A nanobody against a Francisellaceae DUF3293 domain-containing protein

The starting design was a 117-residue nanobody set against a mostly helical surface of a DUF3293 domain-containing protein from Francisellaceae.

Target sequence: MNKVQSQMCDLYFNTLFEVPVKPNKYPTQFAIITAYNPMNKSLSESENISRNKILEKELKQKYDWIYQINGFDKDTKHKENGFMFNAESLDEACNLGEKYSQDAIYFVIDSILYVSKCSKDLREFIKVGGFLARIC

Starting nanobody: QLQLVESGGGLVQAGGSMRLSCAASGSLSGYVTGWHRQAPGKQRELVAAILDSVIYYDDSVKGRFTISRDNTKNTVYLQMNSLKVEDTAVYYCARLSLSIEDNLDYWGQGTQVTVSS

All structures were computer models, and effects on binding were predicted from them rather than measured. Numbering runs sequentially along each chain, without an antibody scheme, and residues belong to the nanobody unless marked as the target's.

Val32 in CDR1 and Ala49 and Leu51 in CDR2 gathered around target Ile54, while Val54 and Tyr56 lay against target Lys57 and Lys53, respectively. Framework residues His36 and Leu46 met the same helix. CDR3 reached target Glu47, Met39 and Tyr100, and made backbone hydrogen bonds to target Arg51 and Ser101.

The first variant changed tyrosine 56 to asparagine and leucine 96 to glutamine, and predicted affinity fell sharply. Tyr56 had rested on target Lys53, and Leu96 on target Glu47. The polar replacements may have covered the carbon stems of those side chains poorly, but the variant could not be placed reliably.

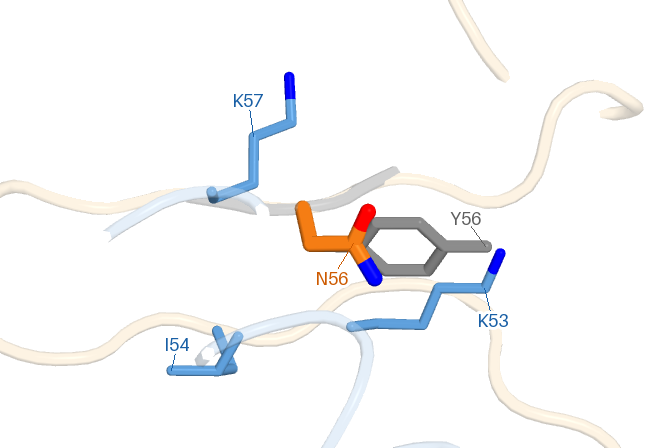
Tyrosine 56 to asparagine, laid onto the earlier pose, with the old side chain gray, the new one orange and target Lys53, Ile54 and Lys57 blue. Throughout, dashed lines are the polar contacts of just the one model drawn; the text follows the consensus of the predictions, so the two can differ.

Mutating leucine 51 to asparagine, asparagine 103 to phenylalanine and aspartate 105 to glycine was predicted to impair binding. Leu51 had covered target Ile54, Asn103 had grazed target Lys41, and Asp105 had formed a salt bridge with target Arg51. No dependable pose emerged, so lost hydrophobic packing and a looser CDR3 remained only possible causes.

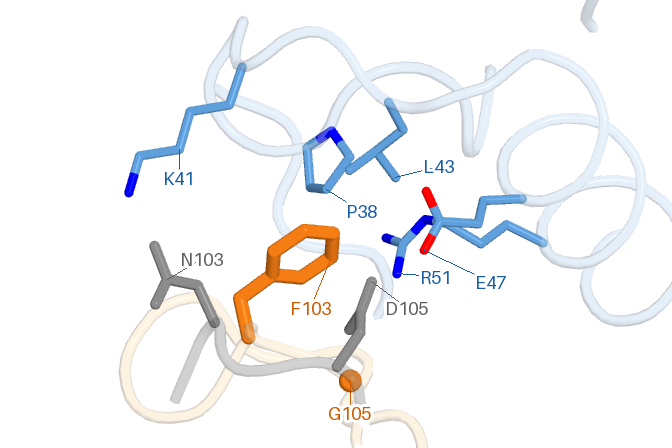
Asparagine 103 to phenylalanine and aspartate 105 to glycine, with target Lys41, Glu47 and Arg51.

With isoleucine 100 to proline and aspartate 105 to asparagine, computed binding went up greatly. Pro100 lost a backbone hydrogen bond to target Ser101 but added target Pro38 to its packing partners. Asn105 gave up the salt bridge and also removed a negative charge beside target Glu47. Elsewhere, Tyr56 reached target Lys57, and Leu98 gained a backbone hydrogen bond to target Arg51. A stiffer loop, relief of repulsion or both could explain the gain. This became the working design.

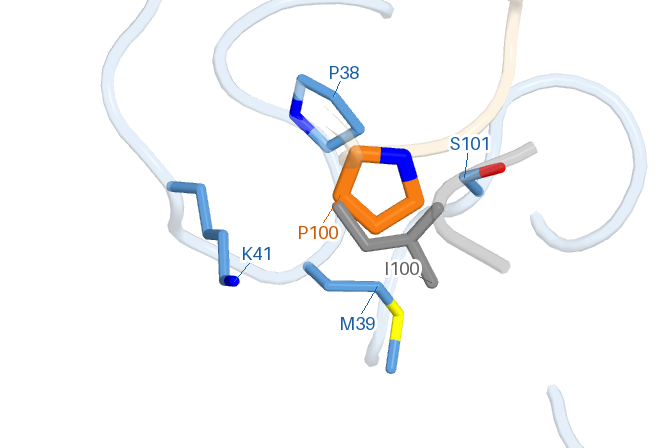
Isoleucine 100 to proline, with target Pro38, Met39, Lys41 and Ser101.

Changing leucine 98 to tyrosine and asparagine 105 to lysine was predicted to destabilize the complex severely. Leu98 had nestled against target Lys99 and Tyr100, whereas Asn105 only skimmed the surface. The larger ring may not have fitted, though the modelled placement was too uncertain to tell.

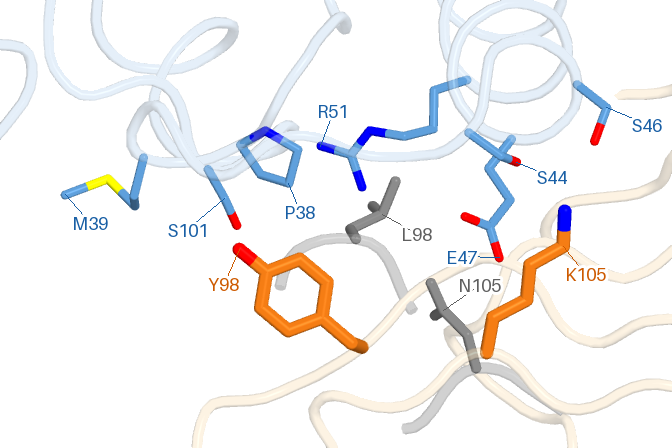
Leucine 98 to tyrosine and asparagine 105 to lysine, laid onto the earlier pose, with target Glu47, Arg51 and Ser101.

Isoleucine 55 to leucine with leucine 98 to isoleucine was expected to reduce affinity greatly. Ile55 had scarcely met target Lys57, and the variant found no clear pose. Losing leucine's shape at position 98 might have disturbed its fit and its backbone hydrogen bonds to target Arg51 and Ser101.

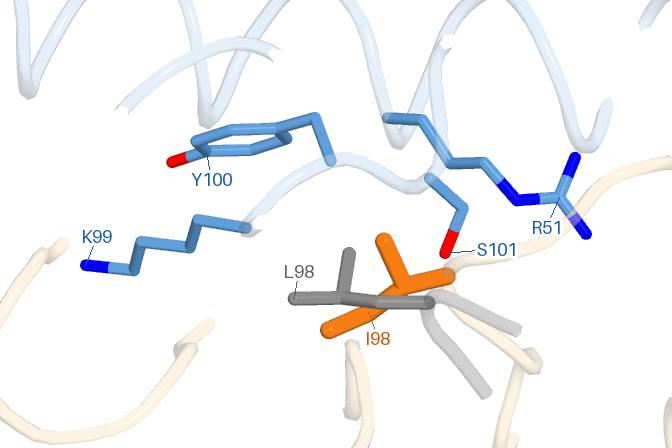
Leucine 98 to isoleucine, with target Arg51, Lys99, Tyr100 and Ser101.

The next variant combined tyrosine 56 to arginine with aspartate 102 to tyrosine, and computed binding went far down. Asp102 had only brushed target Leu43, but Tyr56 had spanned target Lys53 and Lys57. The ring's packing was given up, and those lysines could also repel an arginine, although no trustworthy pose was available to show it.

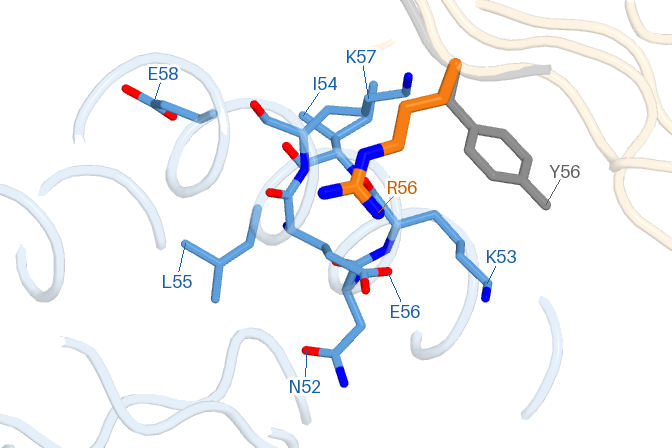
Tyrosine 56 to arginine, laid onto the earlier pose, with target Lys53, Ile54 and Lys57.

Valine 54 to isoleucine, leucine 96 to isoleucine and serine 97 to alanine were together predicted to improve binding. The nanobody's Ile54 kept its contacts with target Ile54 and Lys57 and extended to target Glu58. Ile96 touched target Arg51 as well as Glu47, and Ala97 preserved the backbone hydrogen bond to target Arg51. Broader packing along the helix probably outweighed Leu98's lost contact with target Lys99. All three mutations entered the working design.

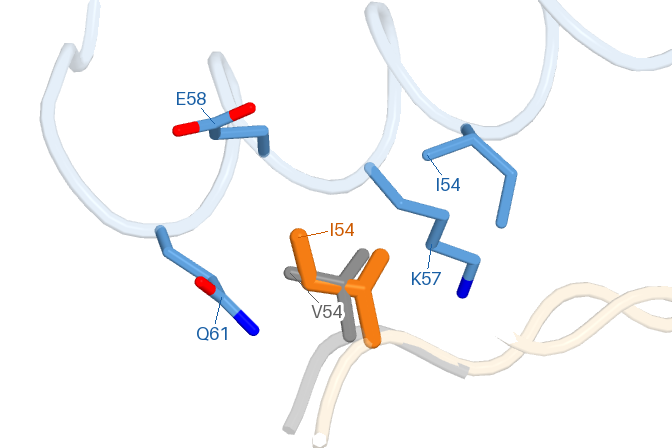
Valine 54 to isoleucine, with target Ile54, Lys57, Glu58 and Gln61.

After leucine 51 to tyrosine and proline 100 to valine, predicted affinity fell. Tyr51 reached target Lys99, and Val100 restored the backbone hydrogen bond to target Ser101. However, Val32, Ala49 and Trp107 lost their packing against target Ser50, Ile54 and Ser46, respectively, suggesting a poorer seat on the helix.

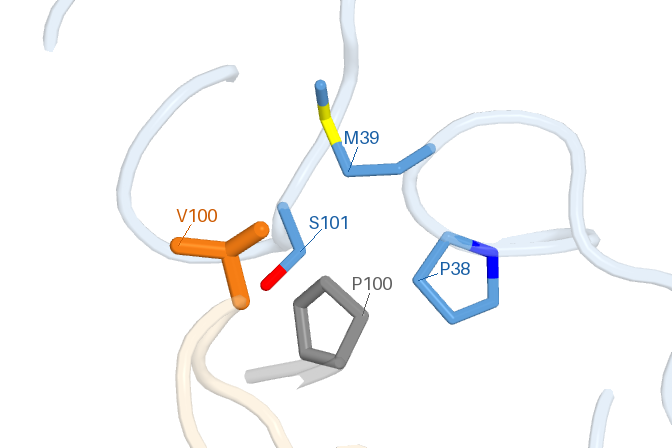
Proline 100 to valine, with target Pro38, Met39 and Ser101.

A variant carrying valine 32 to threonine, isoleucine 54 to glutamine and leucine 98 to arginine was expected to reduce affinity steeply. The first two positions had flanked target Ile54, and Leu98 had leaned on target Tyr100. Making all three polar probably weakened hydrophobic packing, but the pose was too doubtful to confirm this.

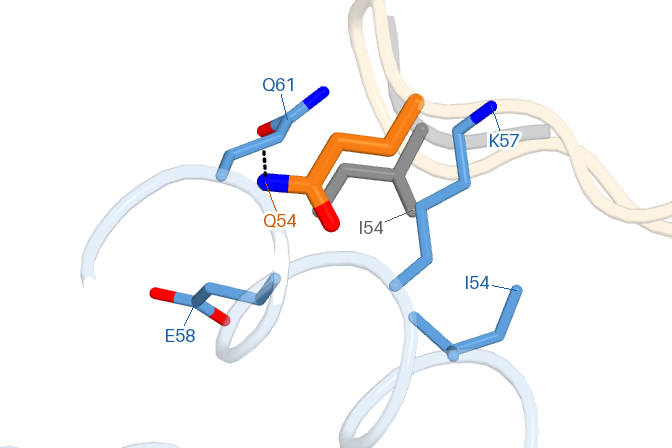
Isoleucine 54 to glutamine, with target Ile54, Lys57, Glu58 and Gln61.

Pairing proline 100 to valine with asparagine 105 to aspartate was predicted to impair binding heavily. Val100 lay against target Pro38 and Met39, while Asp105 returned a negative charge to the vicinity of target Glu47 without recovering its salt bridge. Repulsion was a plausible contributor, though it could not be separated from the loss of proline.

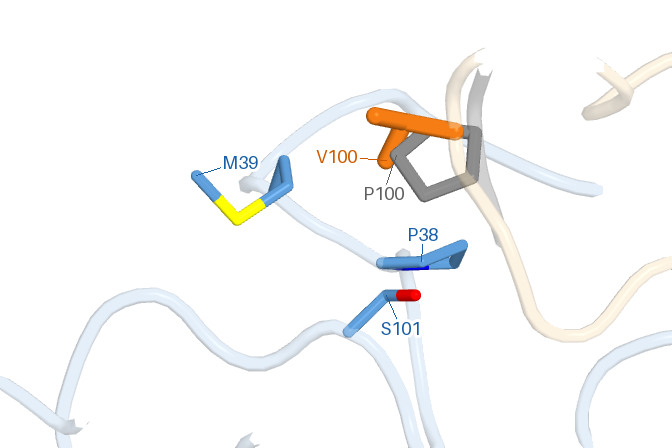
Proline 100 to valine, beside target Pro38, Met39 and Ser101.

Isoleucine 54 to arginine, tyrosine 56 to arginine and leucine 104 to isoleucine were predicted to destabilize the complex greatly. Leu104 had made no lasting contact, whereas the nanobody's Ile54 and Tyr56 had both rested on target Lys57. Two positive charges probably suited this lysine-bearing stretch badly, though the variant settled into no convincing position.

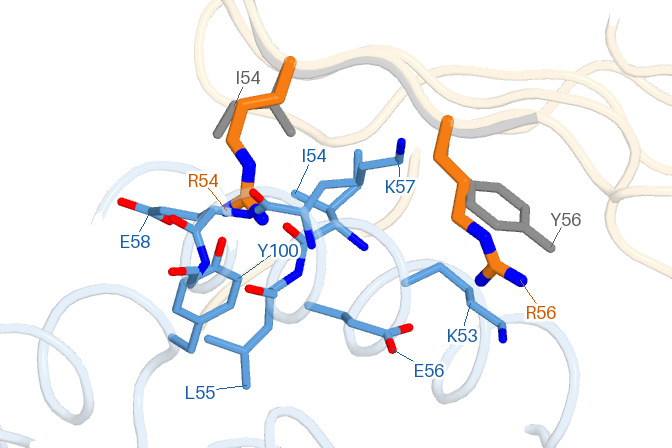
Isoleucine 54 to arginine and tyrosine 56 to arginine, laid onto the earlier pose, with target Lys53, Ile54, Lys57 and Glu58.

With leucine 51 to tyrosine and alanine 97 to glycine, computed binding went down sharply. Tyr51 still met target Ile54, Gly97 kept the backbone hydrogen bond to target Arg51, and CDR3 even gained contacts. Yet Val32 and Ala49 lost the same packing as in the earlier Tyr51 variant, and Tyr56 left target Lys57. The bulky ring may have lifted its neighbours off the helix, while glycine may have loosened CDR3.

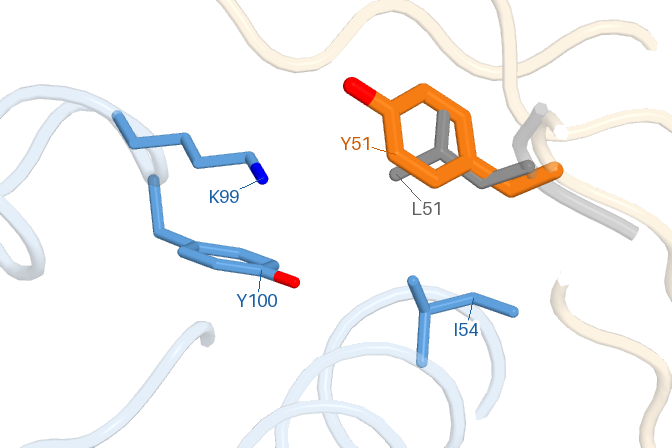
Leucine 51 to tyrosine, with target Ile54, Lys99 and Tyr100.

Alanine 49 to serine and isoleucine 54 to leucine left predicted affinity about level. Ser49 added a hydrogen bond to target Ser50, and Leu54 extended to target Gln61. Meanwhile, His36 moved its hydrogen bond from target Ser50 to target Ser46, and Leu98 lost its bond to target Arg51. Gains and losses apparently cancelled, and neither mutation was kept.

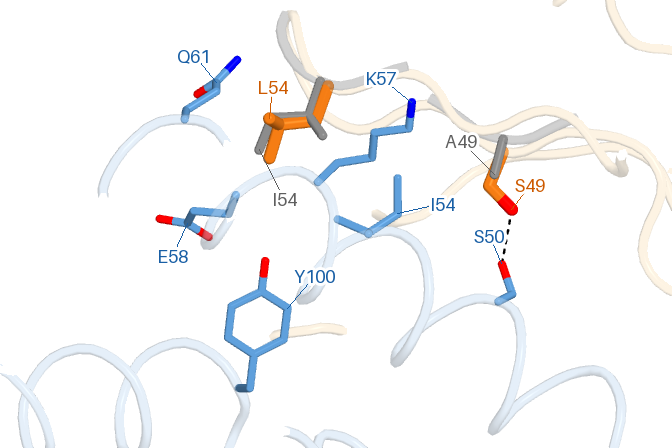
Isoleucine 54 to leucine and alanine 49 to serine, with target Ser50, Ile54, Lys57, Glu58 and Gln61.

Combining isoleucine 50 to phenylalanine, leucine 98 to methionine and proline 100 to asparagine was expected to reduce affinity by a wide margin. Position 50 remained at the fringe of the interface. Met98 touched target Lys99 and Tyr100 but lacked the backbone hydrogen bond to target Arg51, and Asn100 retained only target Met39. Leu46, Tyr56 and Trp107 also shed contacts, perhaps because a more flexible CDR3 held the nanobody less well.

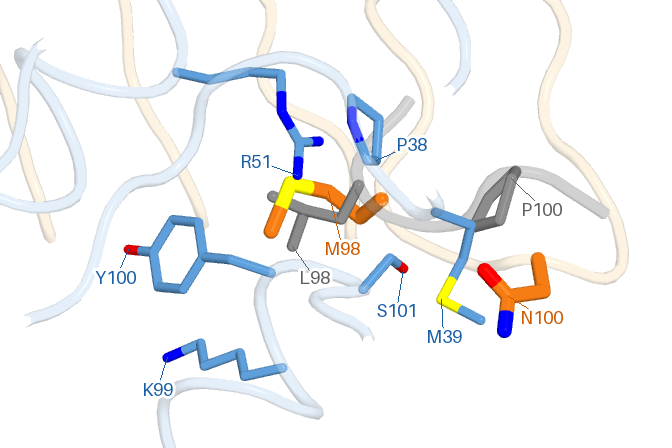
Leucine 98 to methionine and proline 100 to asparagine, with target Met39, Arg51, Tyr100 and Ser101.

Following isoleucine 54 to methionine and leucine 98 to threonine, predicted affinity fell a long way. The nanobody moved to a different surface, with Met54 against target Tyr26, Ser111, Phe131 and Leu132, and Thr98 beside target Val19 and Lys22. The move suggested that the original fit had been undermined.

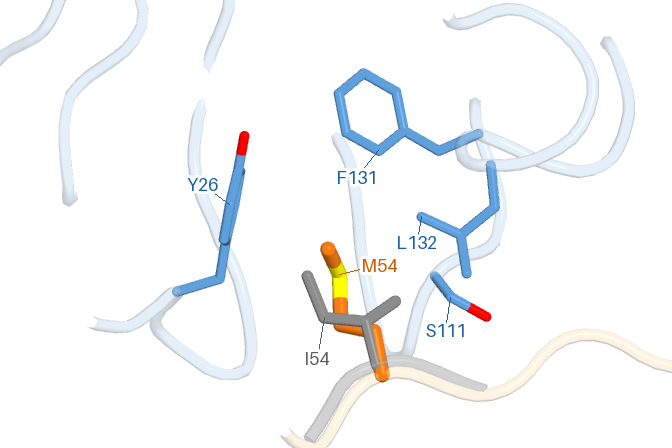
Isoleucine 54 to methionine, with the old nanobody laid onto the new pose beside target Tyr26, Ser111, Phe131 and Leu132.

Leucine 28 to isoleucine with valine 32 to isoleucine was predicted to stabilize the complex. Position 28 had no persistent target contact before or after. Ile32 stayed on target Ile54 and exchanged target Ser50 for target Arg51. Its extra carbon may have filled the space along the helix better, although an indirect effect of Ile28 on CDR1 could not be excluded. Both mutations joined the working design.

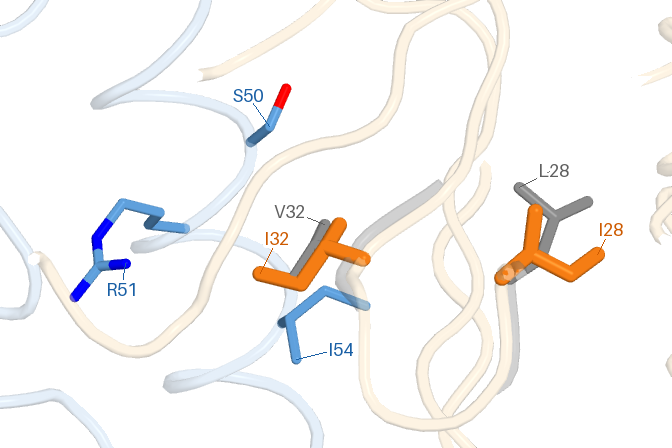
Valine 32 to isoleucine and leucine 28 to isoleucine, with target Ser50, Arg51 and Ile54.

That variant was the best overall, with a confidently modelled interface and predicted binding far above the start. It had acquired Ile28, Ile32, Ile54, Ile96, Ala97, Pro100 and Asn105.

Final nanobody: QLQLVESGGGLVQAGGSMRLSCAASGSISGYITGWHRQAPGKQRELVAAILDSIIYYDDSVKGRFTISRDNTKNTVYLQMNSLKVEDTAVYYCARIALSPEDNLNYWGQGTQVTVSS

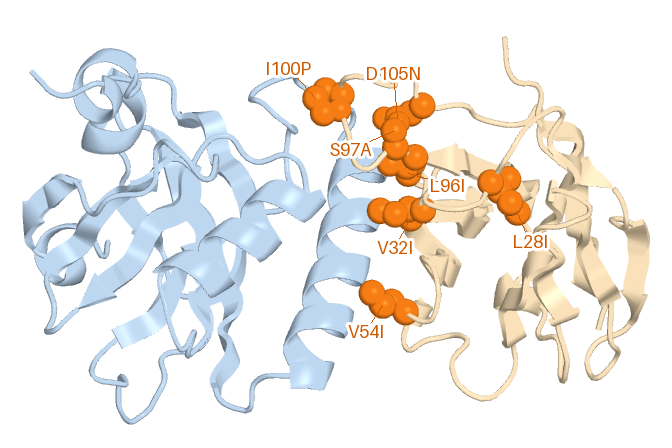
The whole final complex, with the target pale blue, the nanobody pale orange and the side chains that differ from the start as orange spheres.

Because mutations always came in groups, preferences at single positions remained inferences. Along the target's helix, the predictions favored aliphatic side chains at nanobody positions 32, 51 and 54 around target Ile54, tyrosine at 56 across target Lys53 and Lys57, and isoleucine at 96 against target Glu47 and Arg51. Further along CDR3, they favored backbone hydrogen bonds from positions 97 and 98, leucine at 98 against target Tyr100, proline at 100 beside target Met39, and neutral asparagine at 105. They argued against replacing Leu98, placing a bulky ring at 51, making the main hydrophobic contacts polar, and bringing arginine near the target's lysines or aspartate near target Glu47.